# A minibinder on the sheet of an AsnC/Lrp domain

The surface this binder covers is mostly β-sheet: a hydrophobic face, bordered by charged side chains, with backbone available for hydrogen bonding along its edges. It belongs to an archaeal protein containing the ligand-binding domain of the AsnC/Lrp transcription regulators.

Target sequence: MVIGVTMINVVPGEERSVYNELMKIGGVREVFHVFGEYDFIAIIDVGGLTDINRAVDTVREIEGVTATKTIIGAEL

Starting minibinder, 83 residues: GEEDDENEVLRIRFRVDGEIFELSLRGNTLTLTYYDEGRVEVLRFRDSNVRRLRRYFRRLARLFPAELHDAEADGDNVIIHRR

A model of the two together, with the target as the first chain:
Amino acid sequence: MVIGVTMINVVPGEERSVYNELMKIGGVREVFHVFGEYDFIAIIDVGGLTDINRAVDTVREIEGVTATKTIIGAEL
Amino acid sequence: GEEDDENEVLRIRFRVDGEIFELSLRGNTLTLTYYDEGRVEVLRFRDSNVRRLRRYFRRLARLFPAELHDAEADGDNVIIHRR
């Protein structure tokens, strides 16, 4: 079991588009719109480190994403 | 039940490259604390989603009970391993 908390910033004005793309990513369970230093938090719940690396890479590749930070907890 | 304890602070403390961080959730507020810099980042959630967030965060916090955990950086990722 691997859980990721991904904090995401986006280009101003691209929030709706990025939100919609985030919701399409396999393993992304929730996307929260937040106030503060980041625009979104995505919760990623997957089976292993390969799967979470793929999901996070997909987040980074979304048009309009400018920065990410992910805290990953892995149970071995 | 288990979703009613809004006053509980759920937190994960970790060390990356000698620096100490804390990710904590209280109520609808998520805080990332940079202890070495004395800086905090504060993220506030809309109320309708906080119950689901707290459930996920509680699962994450149970993997890393109330002690300082070593973590590794991998690009923009911080990976905390259970000891």
């Amino acid at each position: 079991m691997v859980i990721g908390v991904t904090m995401i910033n986006v280009v101003p004005g691209e929030e709706r588009s990025v939100y919609n793309e985030l919701m399409k990513i396999g393993g992304v369970r929730e996307v929260f719109h937040v106030f503060g230093e980041y625009d979104f938090i995505a919760i990623i719940d997957v089976g292993g480190l390969t799967d979470i690396n793929r999901a996070v890479d997909t987040v980074r590749e979304i048009e309009g994403v400018t920065a990410t930070k992910t805290i990953i907890g892995a149970e071995l | 039940g288990e979703e009613d304890d809004e006053n509980e602070v759920l937190r994960i403390r970790f060390r990356v490259d000698g620096e100490i961080f804390e990710l904590s959730l209280r109520g609808n507020t998520l805080t990332l604390t940079y202890y070495d810099e004395g800086r905090v980042e504060v993220l506030r959630f809309r109320d309708s989603n906080v119950r689901r967030l707290r459930r996920y965060f509680r699962r994450l916090a149970r993997l890393f009970p109330a002690e300082l955990h070593d973590a590794e950086a991998d690009g923009d990722n911080v990976i905390i391993h259970r000891r």

Every structure and every effect on binding described here is computed, not measured. Each step mutates the best design so far, and its mutations are carried forward only if the prediction improves. Target residues are labelled as such; all others are the binder's.

## The paired strands and their neighbours

Step 1 is R44M. In the binder's fourth strand, R44 hydrogen-bonds backbone to backbone with target F35. Where does the variant land relative to the starting design?

Result: On par in predicted binding. Methionine keeps the backbone bond and also rests against target F35, apparently to little benefit.

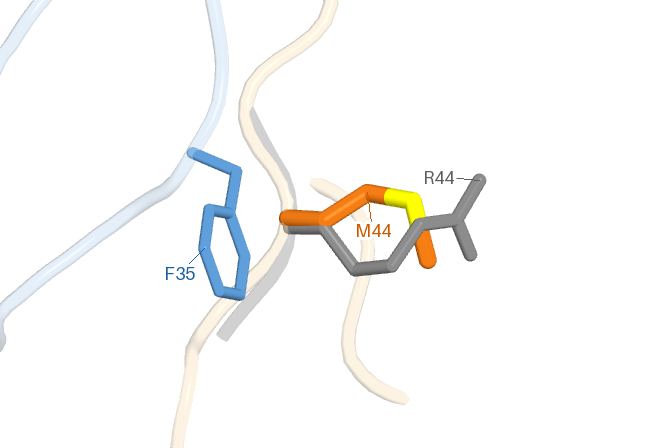
R44M beside target F35, with the old side chain gray, the new one orange and the target blue. Throughout, dashed lines are the polar contacts of just the one model drawn; a bond that most other predictions lack is treated as absent in the text.

Step 2 pairs R44P with L63F in the first helix, where L63 touches target M1 and E75. Do they make a weaker binder?

Result: No, predicted binding is essentially unchanged. P44 packs against target F35 and keeps the backbone bond, presumably through its carbonyl, since proline has no amide hydrogen. F63 retains only target M1.

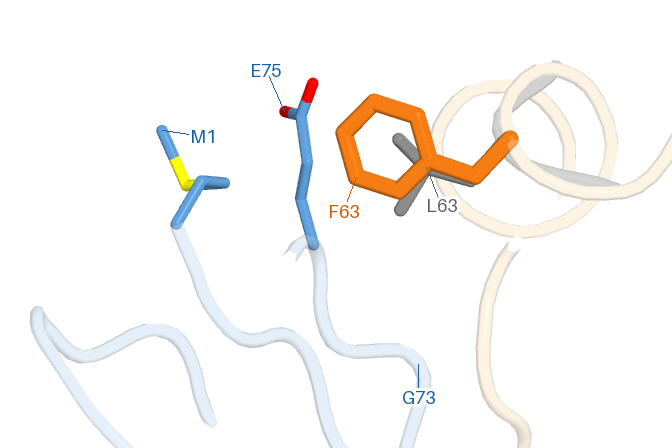
L63F with target M1, G73 and E75.

Step 3 combines R44L, again beside target F35, with I79K in the sixth strand, where I79 lies against target I72. Does this improve binding?

Result: No, predicted binding is far worse, with no reliable placement of the binder. Since position 44 accepts methionine and proline, the likelier culprit is lysine bringing charge to a hydrophobic contact.

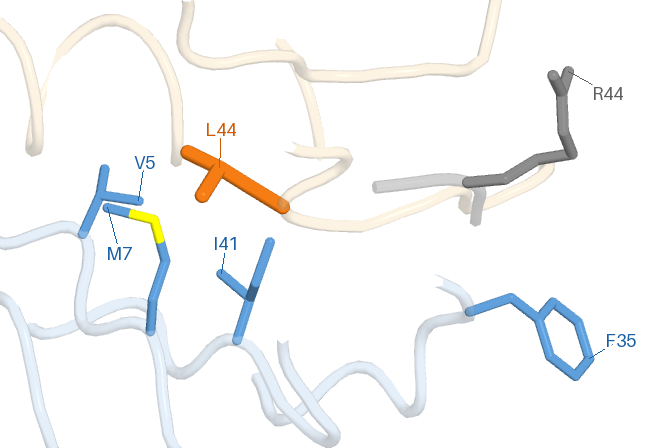
R44L overlaid on the earlier pose, with target V5, M7, F35 and I41.

Step 4 makes R52H and V78K. The helix residue R52 forms a salt bridge with target E30, while V78 pairs with the backbone of target T70 and I72 and touches target I71. Would binding be worse or better?

Result: Far worse in the prediction, which yields no dependable complex. Burying lysine beside target I71 is plausibly costly, though the histidine may contribute.

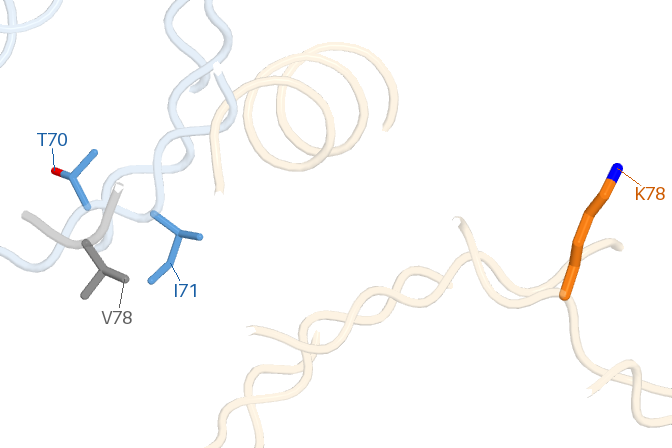
V78K overlaid on the earlier pose, with target T70 and I71.

Step 5 brings E41P and D74P, both in strands. E41 touches the similarly charged target E37, and D74 grazes target N53. Does the pair tend to improve or spoil binding?

Result: It tends to spoil predicted binding, leaving the binder's position uncertain. Proline restricts the backbone and removes a hydrogen-bond donor, so either strand may suffer.

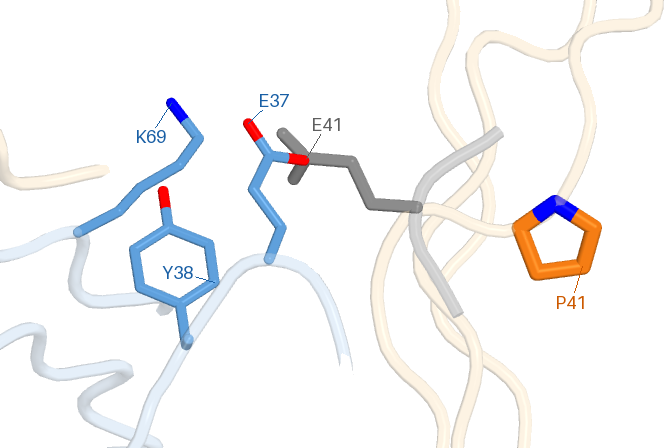
E41P with target E37, Y38 and K69.

## The hydrophobic face and its charged border

Step 6 is L43W with D76Q. L43 nestles among target M7, V34, G36, E37, Y38 and I41. D76, in a loop, makes a salt bridge to target R60 and a backbone bond to target T70. Is binding preserved, improved or reduced?

Result: Preserved, as modelled. Tryptophan loses target G36 and E37 but keeps the hydrophobic partners. Glutamine retains the backbone bond and hydrogen-bonds to target R60 and T68, perhaps compensating for the salt bridge.

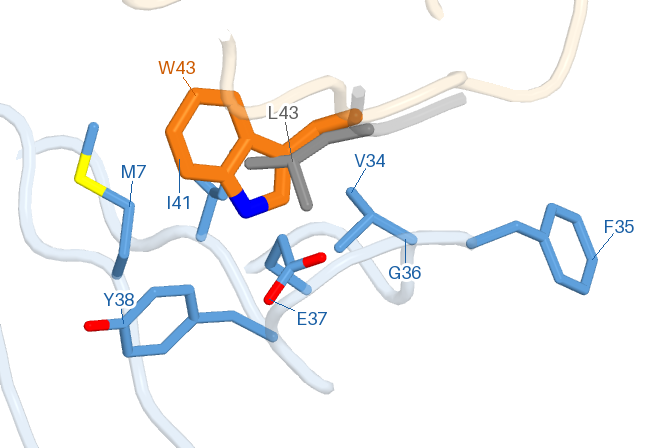
L43W among target M7, V34, Y38 and I41.

Step 7 is F21E, in the second strand, where F21 has no consistent contact with the target. Where does this variant land relative to the best design so far?

Result: Far above it in predicted binding, and F21E is carried forward. E21 forms a salt bridge with target K69, so the gain likely comes from giving that lysine an oppositely charged partner. Elsewhere, L32 reaches target M7 and E41 packs against and hydrogen-bonds to target Y38, while L43 loses target G36.

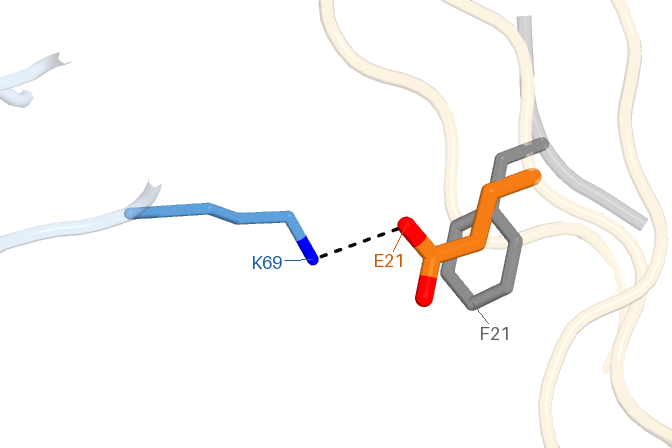
F21E with target K69.

Step 8 joins L43M to N49L. L43 now touches target M7, V34, Y38 and I41, and N49, in the helix, meets target F32. Do these mutations weaken binding?

Result: No, computed binding stays about the same. Both new side chains keep the old partners, as suits nonpolar residues on a nonpolar surface, and Y34 gains a hydrogen bond to target K69.

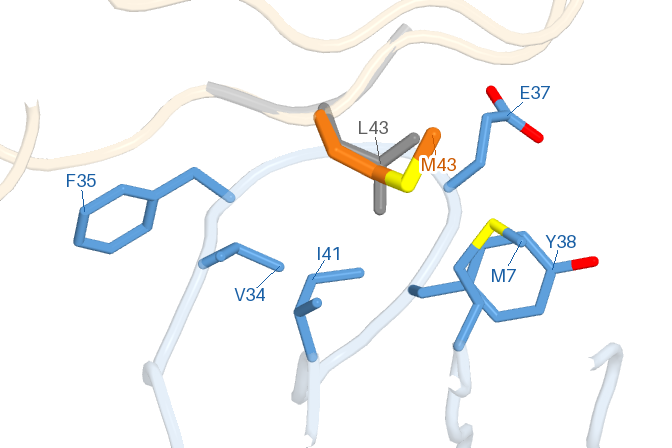
L43M among target M7, V34, Y38 and I41.

Step 9 makes E41W and V78T. E41 touches target E37 and hydrogen-bonds to target Y38; V78 sits against target I71. Does the pair improve binding?

Result: No, it makes predicted binding far worse. W41 contacts target E37, Y38 and K69 without the hydrogen bond, and V42 loses its backbone bond to target E37. T78 keeps valine's contacts but brings a hydroxyl to a hydrophobic spot. Either change could be responsible.

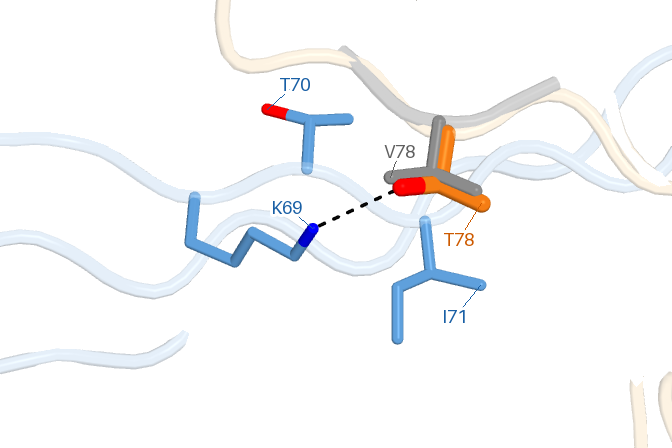
V78T with target K69, T70 and I71.

## The helix and the binder's sheet

Step 10 is L63S, at a helix position touching target G73 and E75. Would serine make binding worse or better?

Result: Neither, in the prediction. Serine makes no lasting contact, which suggests that this peripheral packing is dispensable.

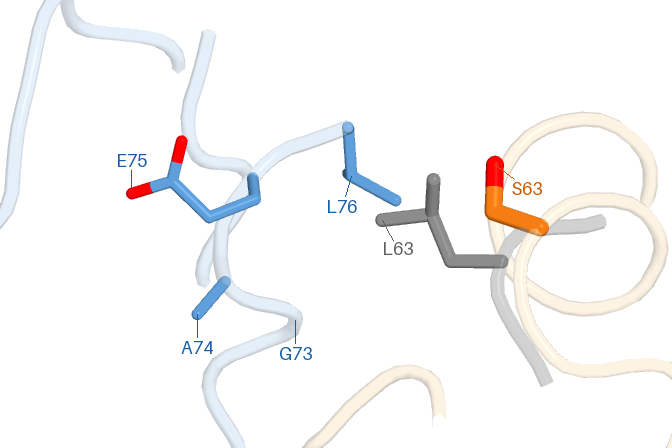
L63S with target G73, A74, E75 and L76.

Step 11 combines E41I with L60H. E41 lies against target E37 and Y38, while L60 only brushes target I3, V5 and G73. Does this tend to help or spoil binding?

Result: It tends to spoil modelled binding. I41 keeps its neighbours but cannot hydrogen-bond to target Y38, and H60 meets target M1 and I3. Despite new contacts elsewhere, V42 loses its backbone bond to target E37 and R59 its salt bridge to target D45, so both sites are suspects.

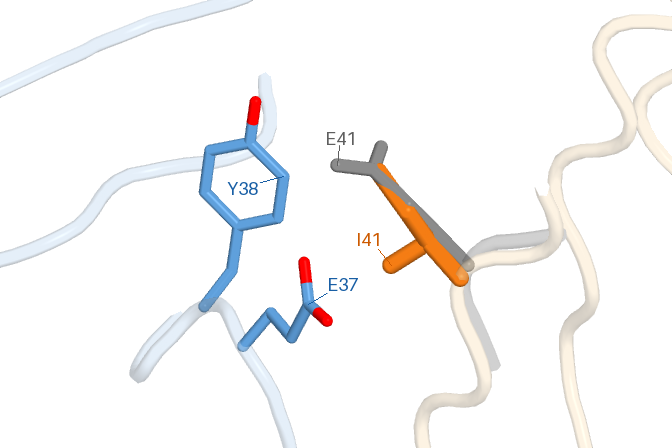
E41I with target E37 and Y38.

Step 12 brings F14I and N77T. F14, in the first strand, touches target I71; N77 hydrogen-bonds to target R60 and touches target I72. Is binding preserved, improved or reduced?

Result: Greatly reduced, as computed. T77 keeps those contacts and adds target T70, but I14 no longer reaches the target. The bonds from E41 to target Y38 and from V42 to target E37 also disappear. Losing the aromatic ring may shift the binder's sheet, though neither mutation is tested alone.

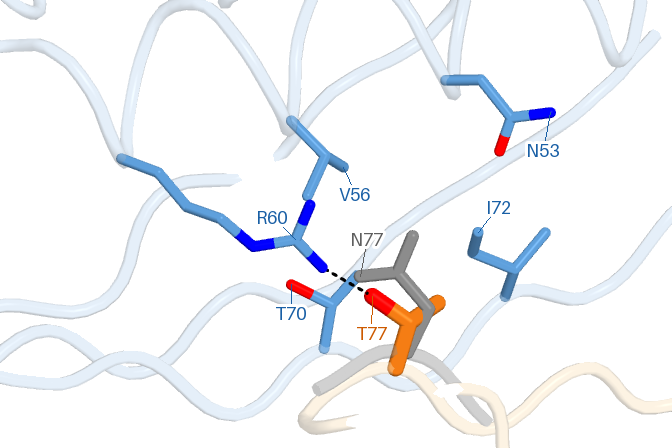
N77T with target R60, T70 and I72.

Step 13 is Y34A, in the third strand, where Y34 makes only glancing contact with target K69. Where does the variant land against the best design so far?

Result: Below it in predicted binding. Alanine loses touch with the target, L32 leaves target M7, and R39 approaches the similarly charged target K69. Tyrosine may matter mainly by holding its neighbours in place.

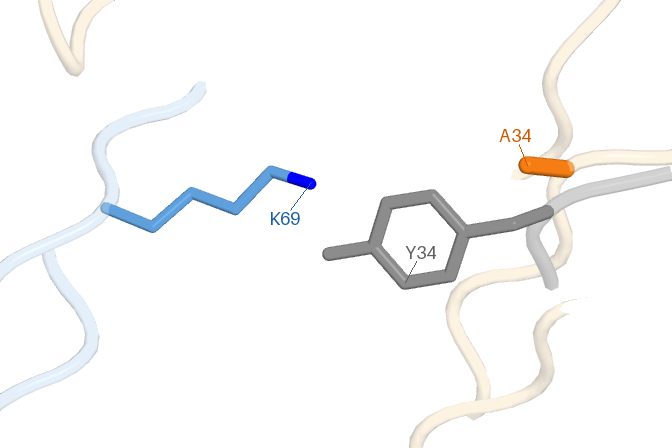
Y34A with target K69.

Step 14 is Y56F. From the helix, Y56 lies across target R29, E30 and I43. Does removing its hydroxyl weaken binding?

Result: No, expected binding is about the same. Phenylalanine keeps the same partners, so the ring seems to do the work.

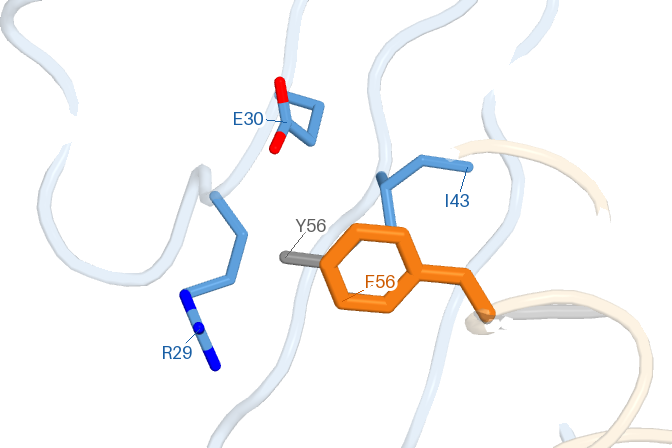
Y56F with target R29, E30 and I43.

## The central patch and the chain ends

Step 15 pairs L43M with R82P. L43 sits among target M7, V34, Y38 and I41, while R82, near the binder's end, skims target L76. Does this improve binding?

Result: Yes, predicted binding improves, and both mutations are carried forward. M43 keeps leucine's partners, and P82 settles against target L76. Because L43M is neutral alongside N49L, position 82 is the likelier source, although the two mutations may cooperate.

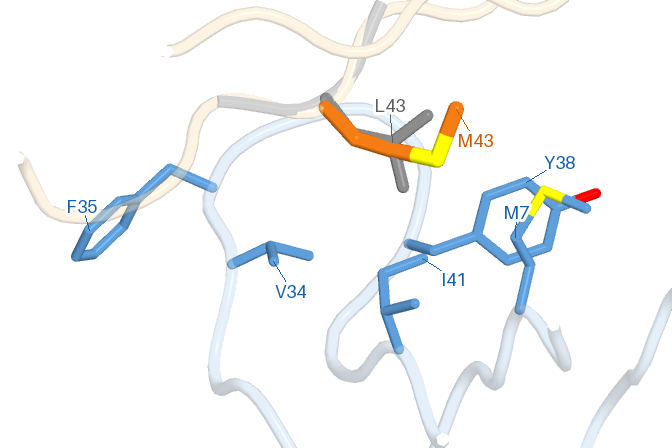
L43M with target M7, V34, F35, Y38 and I41.

Step 16 is P82K, replacing the proline that rests on target L76. Would binding be worse or better?

Result: Neither, as modelled. Lysine only grazes target A74 and L76, so proline's packing alone does not explain the preceding gain.

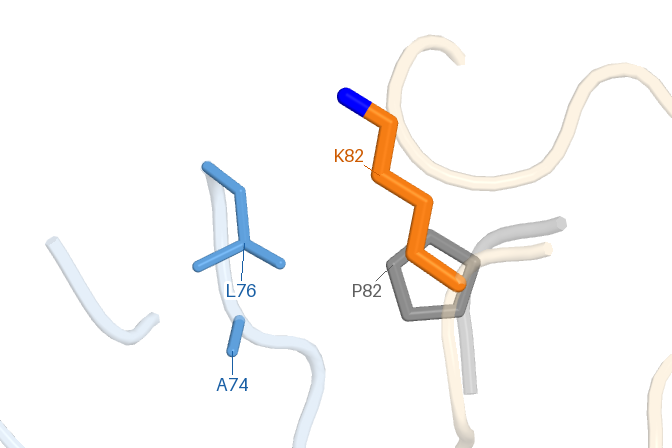
P82K with target A74 and L76.

Step 17 makes L30V and F45V. L30, in the third strand, scarcely reaches target I41; F45, in a loop, covers target F32, V34 and I41. Do smaller side chains tend to improve or spoil binding?

Result: They tend to improve predicted binding, and both are carried forward. V30 now packs against target I41, while V45 merely brushes target V34. L23 gains target V5, and Y56 gains target I3 as R59 loses it. Less bulk may let the surfaces fit better, but the credit cannot be divided.

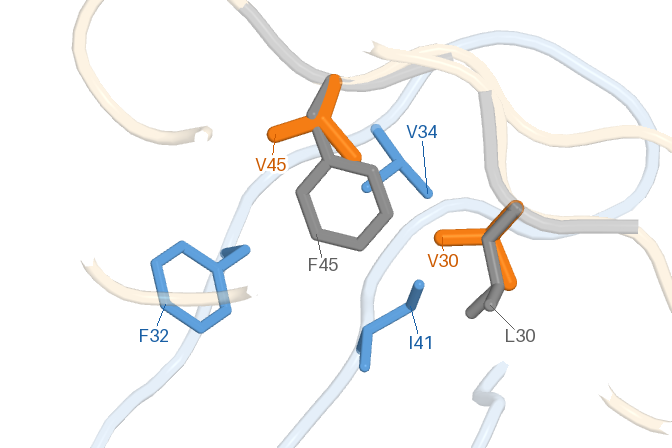
F45V and L30V with target F32, V34 and I41.

## The helix over target E30 and F32

Step 18 combines R52V with L53S. R52 forms a salt bridge with target E30, and both original residues touch target F32. Is binding preserved, improved or reduced?

Result: Sharply reduced in the prediction, with no trustworthy arrangement of the complex. Short valine and polar serine probably cover target F32 poorly, and neither favors a helix.

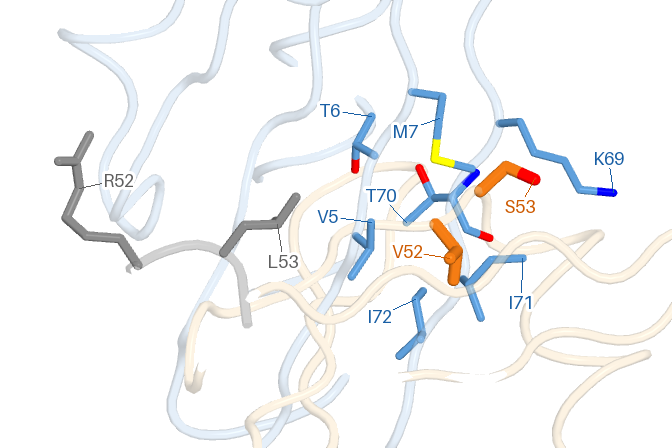
R52V and L53S overlaid on the earlier pose, with target V5, M7, K69 and I71.

Step 19 is R52M alone, changing the same arginine beside target E30 and F32. Where does it land relative to the best design so far?

Result: On par in predicted binding. Methionine lies against both residues without a salt bridge. Charge therefore seems optional here, and step 18 more likely reflects the loss of L53, valine's shape, or both.

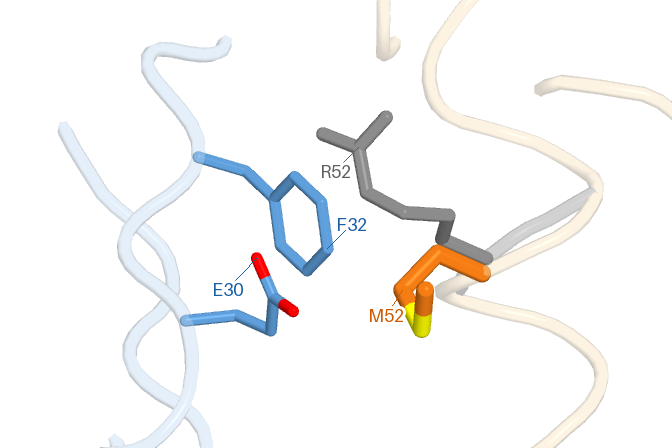
R52M with target E30 and F32.

## The whole interface

The best design overall comes from step 17. It carries F21E, L30V, L43M, F45V and R82P, and is predicted to bind far better than the start, with a confidently modelled interface.

Final sequence: GEEDDENEVLRIRFRVDGEIEELSLRGNTVTLTYYDEGRVEVMRVRDSNVRRLRRYFRRLARLFPAELHDAEADGDNVIIHPR

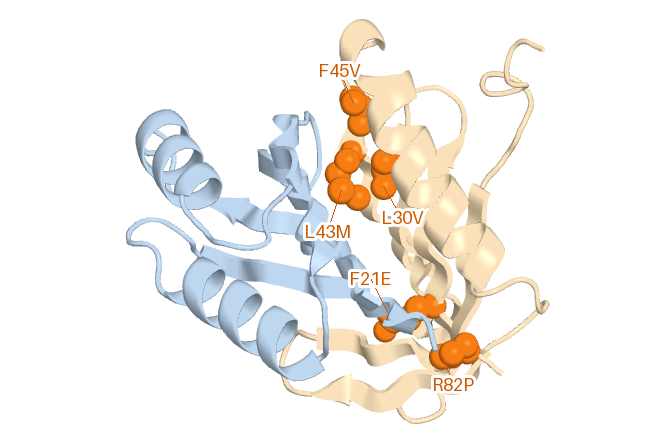
The final complex, with the target pale blue, the binder pale orange and side chains that differ from the start as orange spheres.

What, then, does this target want? The predictions favor backbone pairing on both sides of the site: V42 and R44 with target E37 and F35, and D76, V78 and I80 with target T70 and I72. Between these edges they favor hydrophobic cover, with F14, L23 and V78 around target I71, L53 on target F32, and an aromatic ring at 56. Position 43 accepts several sizeable nonpolar side chains, while 30 and 45 do better together as valines.

The clearest single preference is for glutamate at 21, facing target K69. The predictions also favor keeping Y34 as a support and, less certainly, E41 with its hydrogen bond to target Y38. Positions 44 and 63 allow more freedom.

They disfavor variants with polar or charged residues at 53, 60, 78 or 79, prolines at 41 and 74, or F14I with N77T. Each of those warnings comes from paired mutations, so it applies most firmly to the combination tested.